# Side-chain edits in a minibinder against Halanaerobiales acylphosphatase

The starting design was a helical minibinder of 66 residues, modelled against an acylphosphatase from Halanaerobiales. All structures and outcomes described here came from computation, and none was measured experimentally.

Target sequence: MESKVRKHLYISGHVQGVGFRWYTNQQANNLGITGWVKNLNDGRVEAVLVGDKLKVNKMIDLIKQGSPLSEVEDLEIIDEEFQDEFSKFKVKY

Starting binder sequence: SPAFAAQVAGMSEEEARRLLQQLVVIFRERGDDKTGDAAQKKMPNASLETLKEILRGVMEEFRREQ

Predicted starting complex, target first:
Amino acid sequence: MESKVRKHLYISGHVQGVGFRWYTNQQANNLGITGWVKNLNDGRVEAVLVGDKLKVNKMIDLIKQGSPLSEVEDLEIIDEEFQDEFSKFKVKY
Amino acid sequence: SPAFAAQVAGMSEEEARRLLQQLVVIFRERGDDKTGDAAQKKMPNASLETLKEILRGVMEEFRREQ
Repeated sequence: MESKVRKHLYISGHVQGVGFRWYTNQQANNLGITGWVKNLNDGRVEAVLVGDKLKVNKMIDLIKQGSPLSEVEDLEIIDEEFQDEFSKFKVKY
Repeated sequence: SPAFAAQVAGMSEEEARRLLQQLVVIFRERGDDKTGDAAQKKMPNASLETLKEILRGVMEEFRREQ
């Protein structure tokens, strides 16, 4: 079994306009995680994290902490089938 | 941007606090009092590294909104 996972996140709280996407991008690059993060029109942040299971779990903990001005109030995590579809982590707009 | 990232990396604590105070004004002028209040609360006690992290993230979001 491969140790790679794909997780789809919906992040709620004071998470837009507070540097949250740049924080997420920085942490993903540090951990070697691919995928993306974007703001949703309803005020949430959406992310897809692909990488080593332990690194993705660490990433989720960092997302719960959030950027310094953010306040993460809820986090929905959806396990998805691993597909090696990303070469880097991107901020989407 | 790379130029702004380099500028932030070289900032003194006093320079970072001064810029963050200007951002507090901007947040409030745009009607984002919650972010402005959060930033104001952080200024007195935040480490230089925390100040720089705030500046990097928030300013990149402002640039992208342009």

The binder sat on the target through helices 3 and 4. From helix 3, K34 lay against the target's strand residue H14, T35 hydrogen-bonded to H14 and touched V18, and A39 met L69. From helix 4, T50, E53 and I54 gathered around the target's loop residue P68, with I54 also reaching L69. Further along, V58 rested on target V18 and E60 on W22, while E61 hydrogen-bonded to the target backbone at G17, G19 and F20, and R64 to Y93. This design served as the first lead.

## A39D

Computed binding fell sharply with A39D. The binder's alanine had rested on target L69, and the candidate could not be placed reliably. A charge beside that leucine was probably costly to bury.

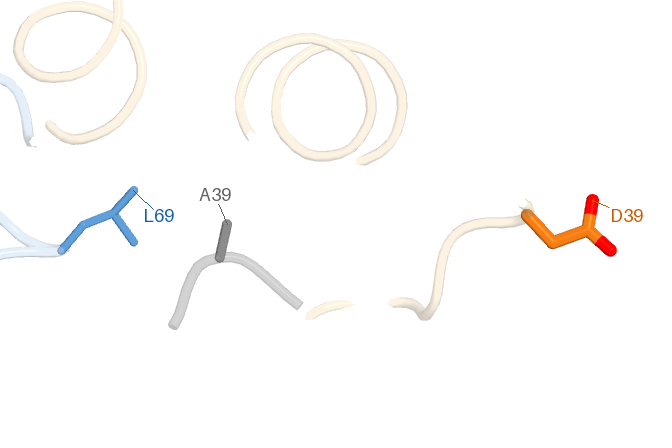
A39D near target L69, with the candidate overlaid on the earlier pose (old side chain gray, new one orange, target residues blue). In every panel, a dashed line is a polar contact in that particular model; only those that persist from model to model count as bonds in the text.

## K34A and G57E

Together, K34A and G57E greatly underperformed the current lead in silico. No dependable pose emerged. Alanine shortened the side chain that had lain on target H14, while glutamate added bulk and charge where glycine had grazed target G19 and W22. Either could have been responsible.

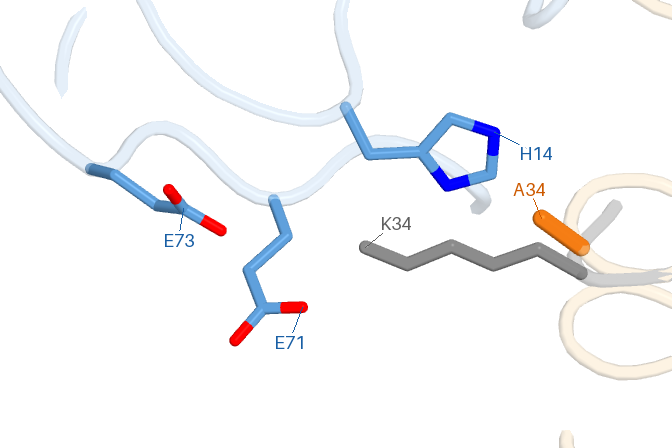
K34A overlaid on the earlier pose, with target H14, E71 and E73.

## A39F and I54A

The pair A39F and I54A lowered computed binding. Both positions still touched target L69, and A54 still met P68. Elsewhere, binder K42 gained a hydrogen bond to the backbone of target S70, and E61 exchanged its bond to G17 for one to W22, while K34 lost contact with H14 and T35 with V18. Redistributing the hydrophobic bulk may have shifted the binder.

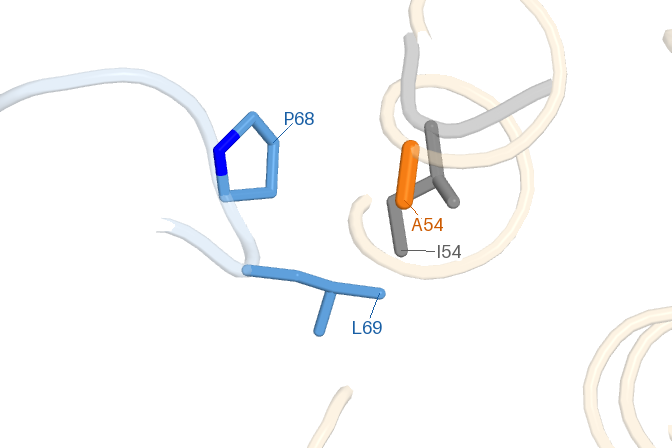
I54A beside target P68 and L69.

## T50Y

The T50Y candidate underperformed in silico. Tyrosine lay against target P68 as threonine had, and binder K42 now touched that proline too. Aromatic rings often suit proline, and these contacts did not explain the decline.

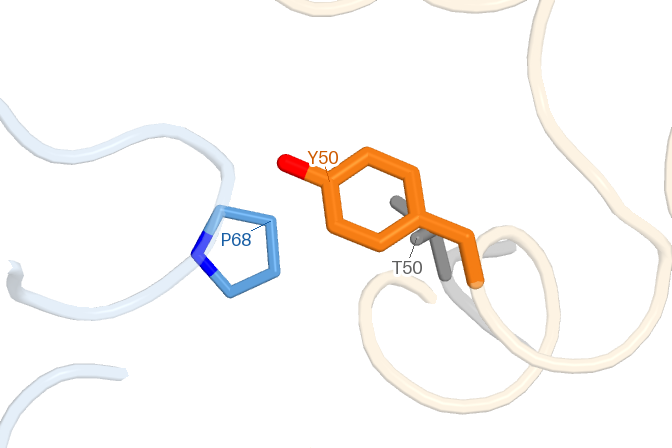
T50Y beside target P68.

## K34Y and E60I

Combining K34Y with E60I sent computed binding far down. The contacts of K34 with target H14 and of E60 with W22 gave way to an uncertain pose. Each edit replaced a flexible, charged side chain with a stiffer neutral one, and their effects could not be separated.

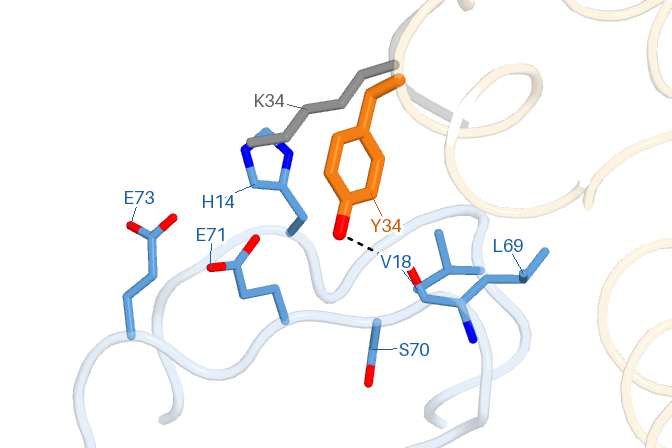
K34Y among target H14, V18, L69, S70, E71 and E73.

## G57Q

On its own, G57Q caused a large drop in computed binding. Glycine, on helix 4, had only brushed target G19 and W22, yet glutamine left the complex without a convincing arrangement. The helix probably passed too close to the target to admit this side chain, which could also account for the earlier result involving G57E.

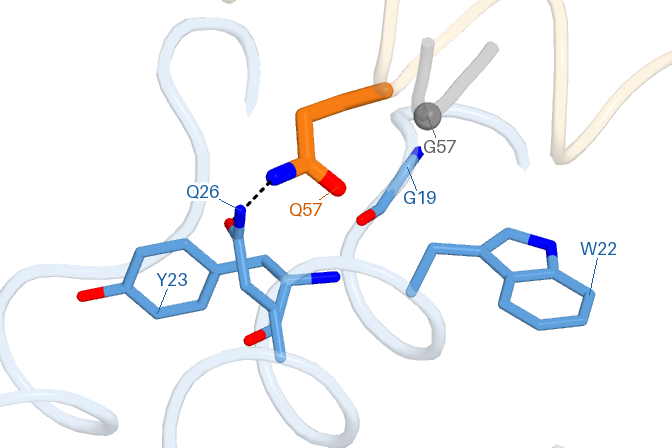
G57Q near target G19, W22, Y23 and Q26.

## R56V

With R56V, computed binding went up. Arginine on helix 4 had made no lasting contact with the target, whereas valine settled against W22. A compact hydrophobic group plausibly suited the exposed indole ring better than a long, mobile cation. This candidate became the current lead.

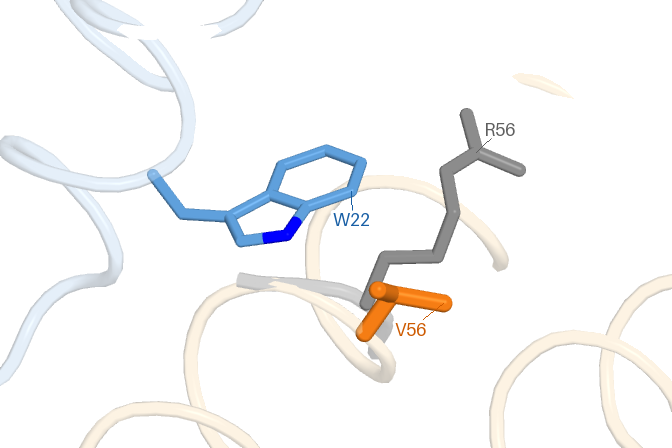
R56V beside target W22.

## V58H

V58H fared much worse than the current lead in silico. The binder's valine had nestled against target V18, and with histidine no reliable pose was found. The larger, polar ring was probably a poor match for this close hydrophobic contact.

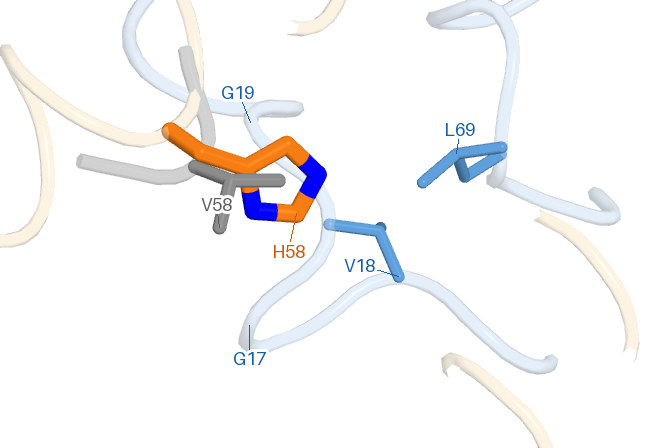
V58H near target G17, V18, G19 and L69.

## F27L and D32N

A steep fall in computed binding followed F27L and D32N, and the placement became uncertain. F27, on helix 2, had only skimmed target G17, and the loop residue D32 had scarcely reached H14. Such marginal contacts explained little, although either residue might have supported the binder's own fold.

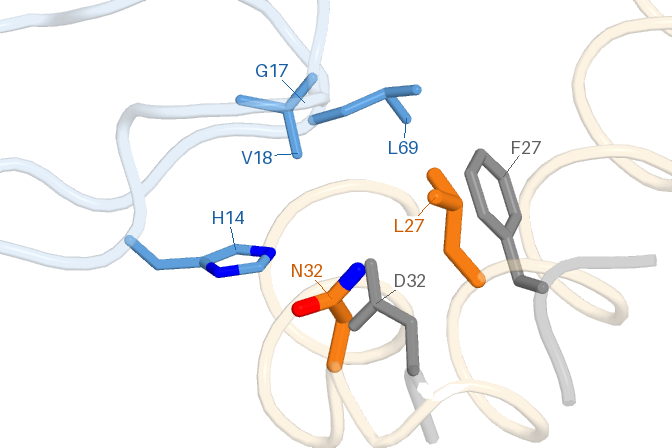
F27L and D32N with target H14, G17, V18 and L69.

## E61Y

The E61Y candidate underperformed by a wide margin in silico. In the current lead, glutamate hydrogen-bonded to the target backbone from G17 through F20 and formed a salt bridge with R21. Backbone amides beside an arginine make a natural site for an anion. Bulky, neutral tyrosine presumably could not serve there, and it yielded no trustworthy pose.

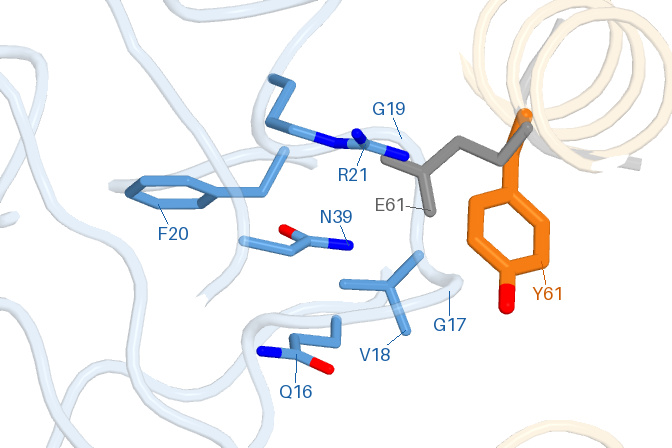
E61Y near target Q16 through R21 and N39.

## T35Y

Computed binding dropped heavily with T35Y. Threonine had offered a hydroxyl to target H14 and a nonpolar surface to V18, and the candidate had no well-defined pose. Tyrosine carries its hydroxyl much farther out, on a ring that was probably too large for the space.

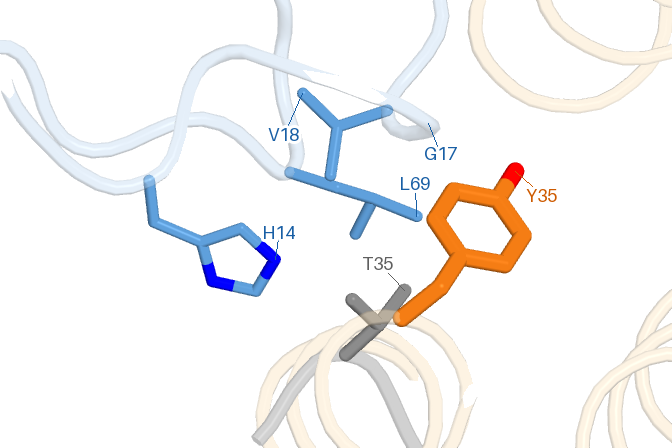
T35Y near target H14, G17, V18 and L69.

## E61D

E61D outperformed the current lead in silico. Aspartate kept the salt bridge with target R21 and the backbone hydrogen bonds to V18 and G19. It rested against G17 but gave up the bonds to G17 and F20. The shorter side chain may have held the charge in place with less strain or less loss of flexibility. The edit was carried forward alongside R56V.

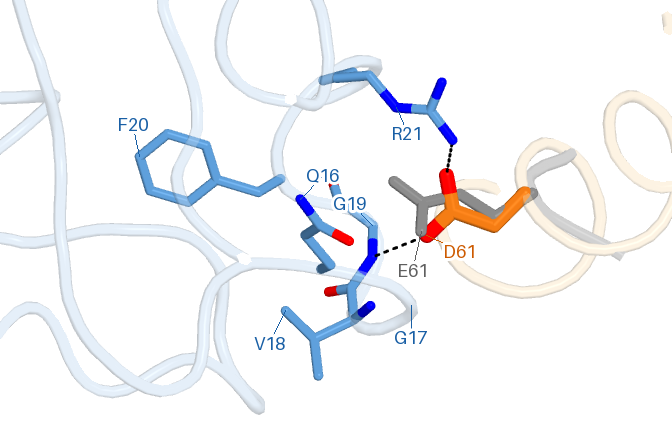
E61D beside target Q16 through R21.

## K34R

K34R left computed binding essentially unchanged. Arginine kept the contact with target H14 and added salt bridges to E71 and E73. Exposed ion pairs often gain little because they compete with water, which may have applied here. The current lead kept its lysine.

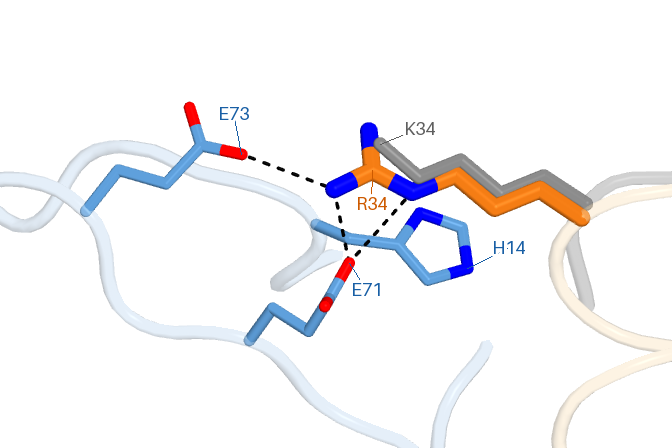
K34R with target H14, E71 and E73.

## E60D and R64H

Computed binding rose when E60D and R64H were made together. Aspartate remained against target W22 and acquired a hydrogen bond to Y93. Histidine still lay on Y93 but lacked arginine's hydrogen bond to it, and binder T35 lost contact with target V18. The shorter pair may have fitted the aromatic residues more closely, though neither edit was tested alone. Both entered the current lead.

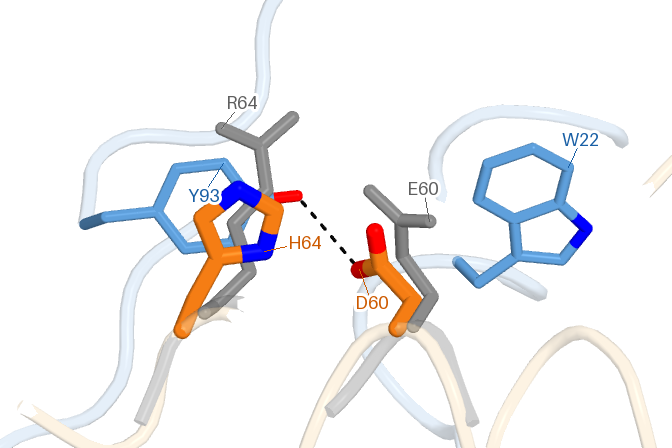
E60D and R64H with target W22 and Y93.

## G57V

In silico, G57V fell far short of the current lead. Valine, like the polar replacements before it, gave no credible pose in place of the glycine facing target G19 and W22. This pointed to limited room, more than side-chain polarity, as the likely constraint.

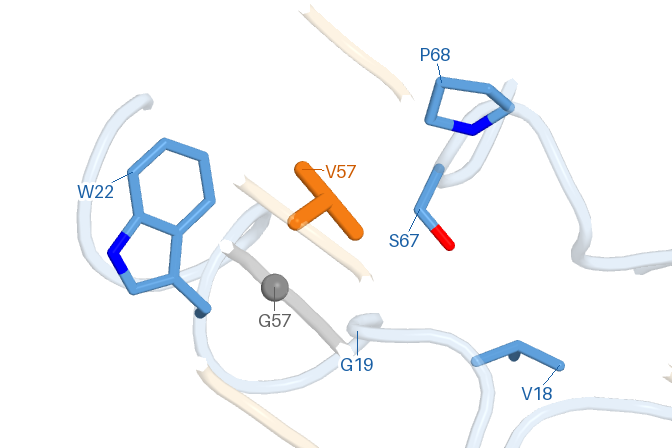
G57V near target V18, G19, W22, S67 and P68.

## F27Q and H64M

The candidate carrying F27Q and H64M showed much lower computed binding. Glutamine grazed target G17 as phenylalanine had, and methionine touched V91 as well as Y93. Binder K42 reached target L69 and D61 bonded to the G17 backbone, but the K34 salt bridge to E71 and the D60 hydrogen bond to Y93 disappeared. Those losses may have mattered, as may the removal of the F27 ring, but neither edit was isolated.

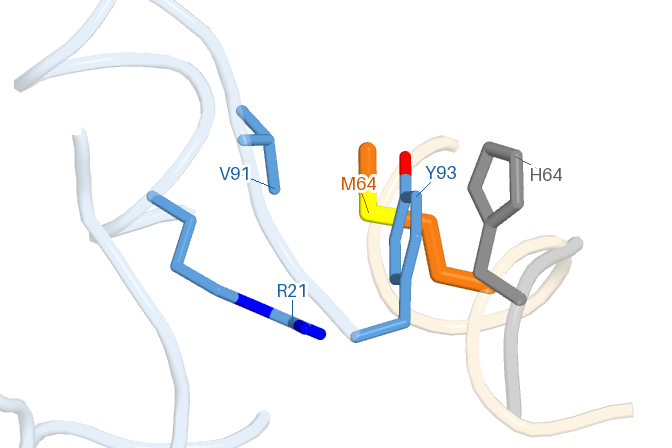
H64M with target R21, V91 and Y93.

## The final design

The best design overall carried R56V, E60D, E61D and R64H, all on helix 4. It far outperformed the starting design in silico, and its interface was predicted with confidence.

Final binder sequence: SPAFAAQVAGMSEEEARRLLQQLVVIFRERGDDKTGDAAQKKMPNASLETLKEILVGVMDDFRHEQ

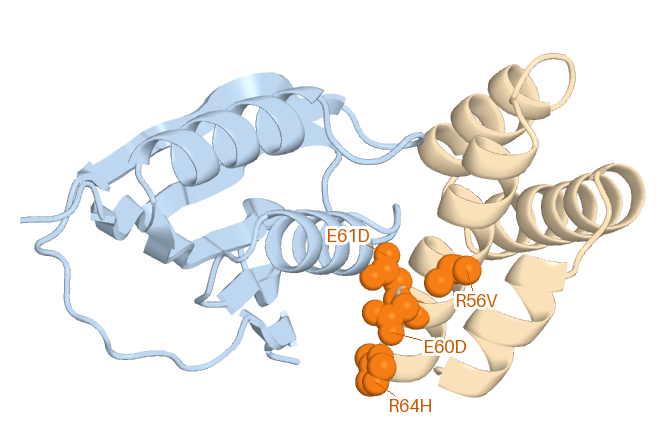
The final complex, with the target pale blue, the binder pale orange and the side chains that differ from the start as orange spheres.

## What the predictions favor

The predictions favor a carboxylate at binder position 61, preferably aspartate, facing the target's G17–G19 backbone and R21. Target W22 and Y93 suit valine at 56 together with the pairing of D60 and H64. Compact hydrophobic residues fit the target's loops, with V58 on V18 and A38, A39 and I54 on L69, while T50, E53 and I54 cover P68. At target H14, the predictions favor threonine at 35 and either lysine or arginine at 34, within reach of E71.

They argue against replacing glycine at 57, placing aspartate at 39, or introducing the rings tried at 35, 50, 58 and 61. F27 is also prudent to keep, although it was only changed alongside other residues. Overall, the modelled interface favors short, well-fitted side chains, and extra contacts alone do not ensure higher computed binding.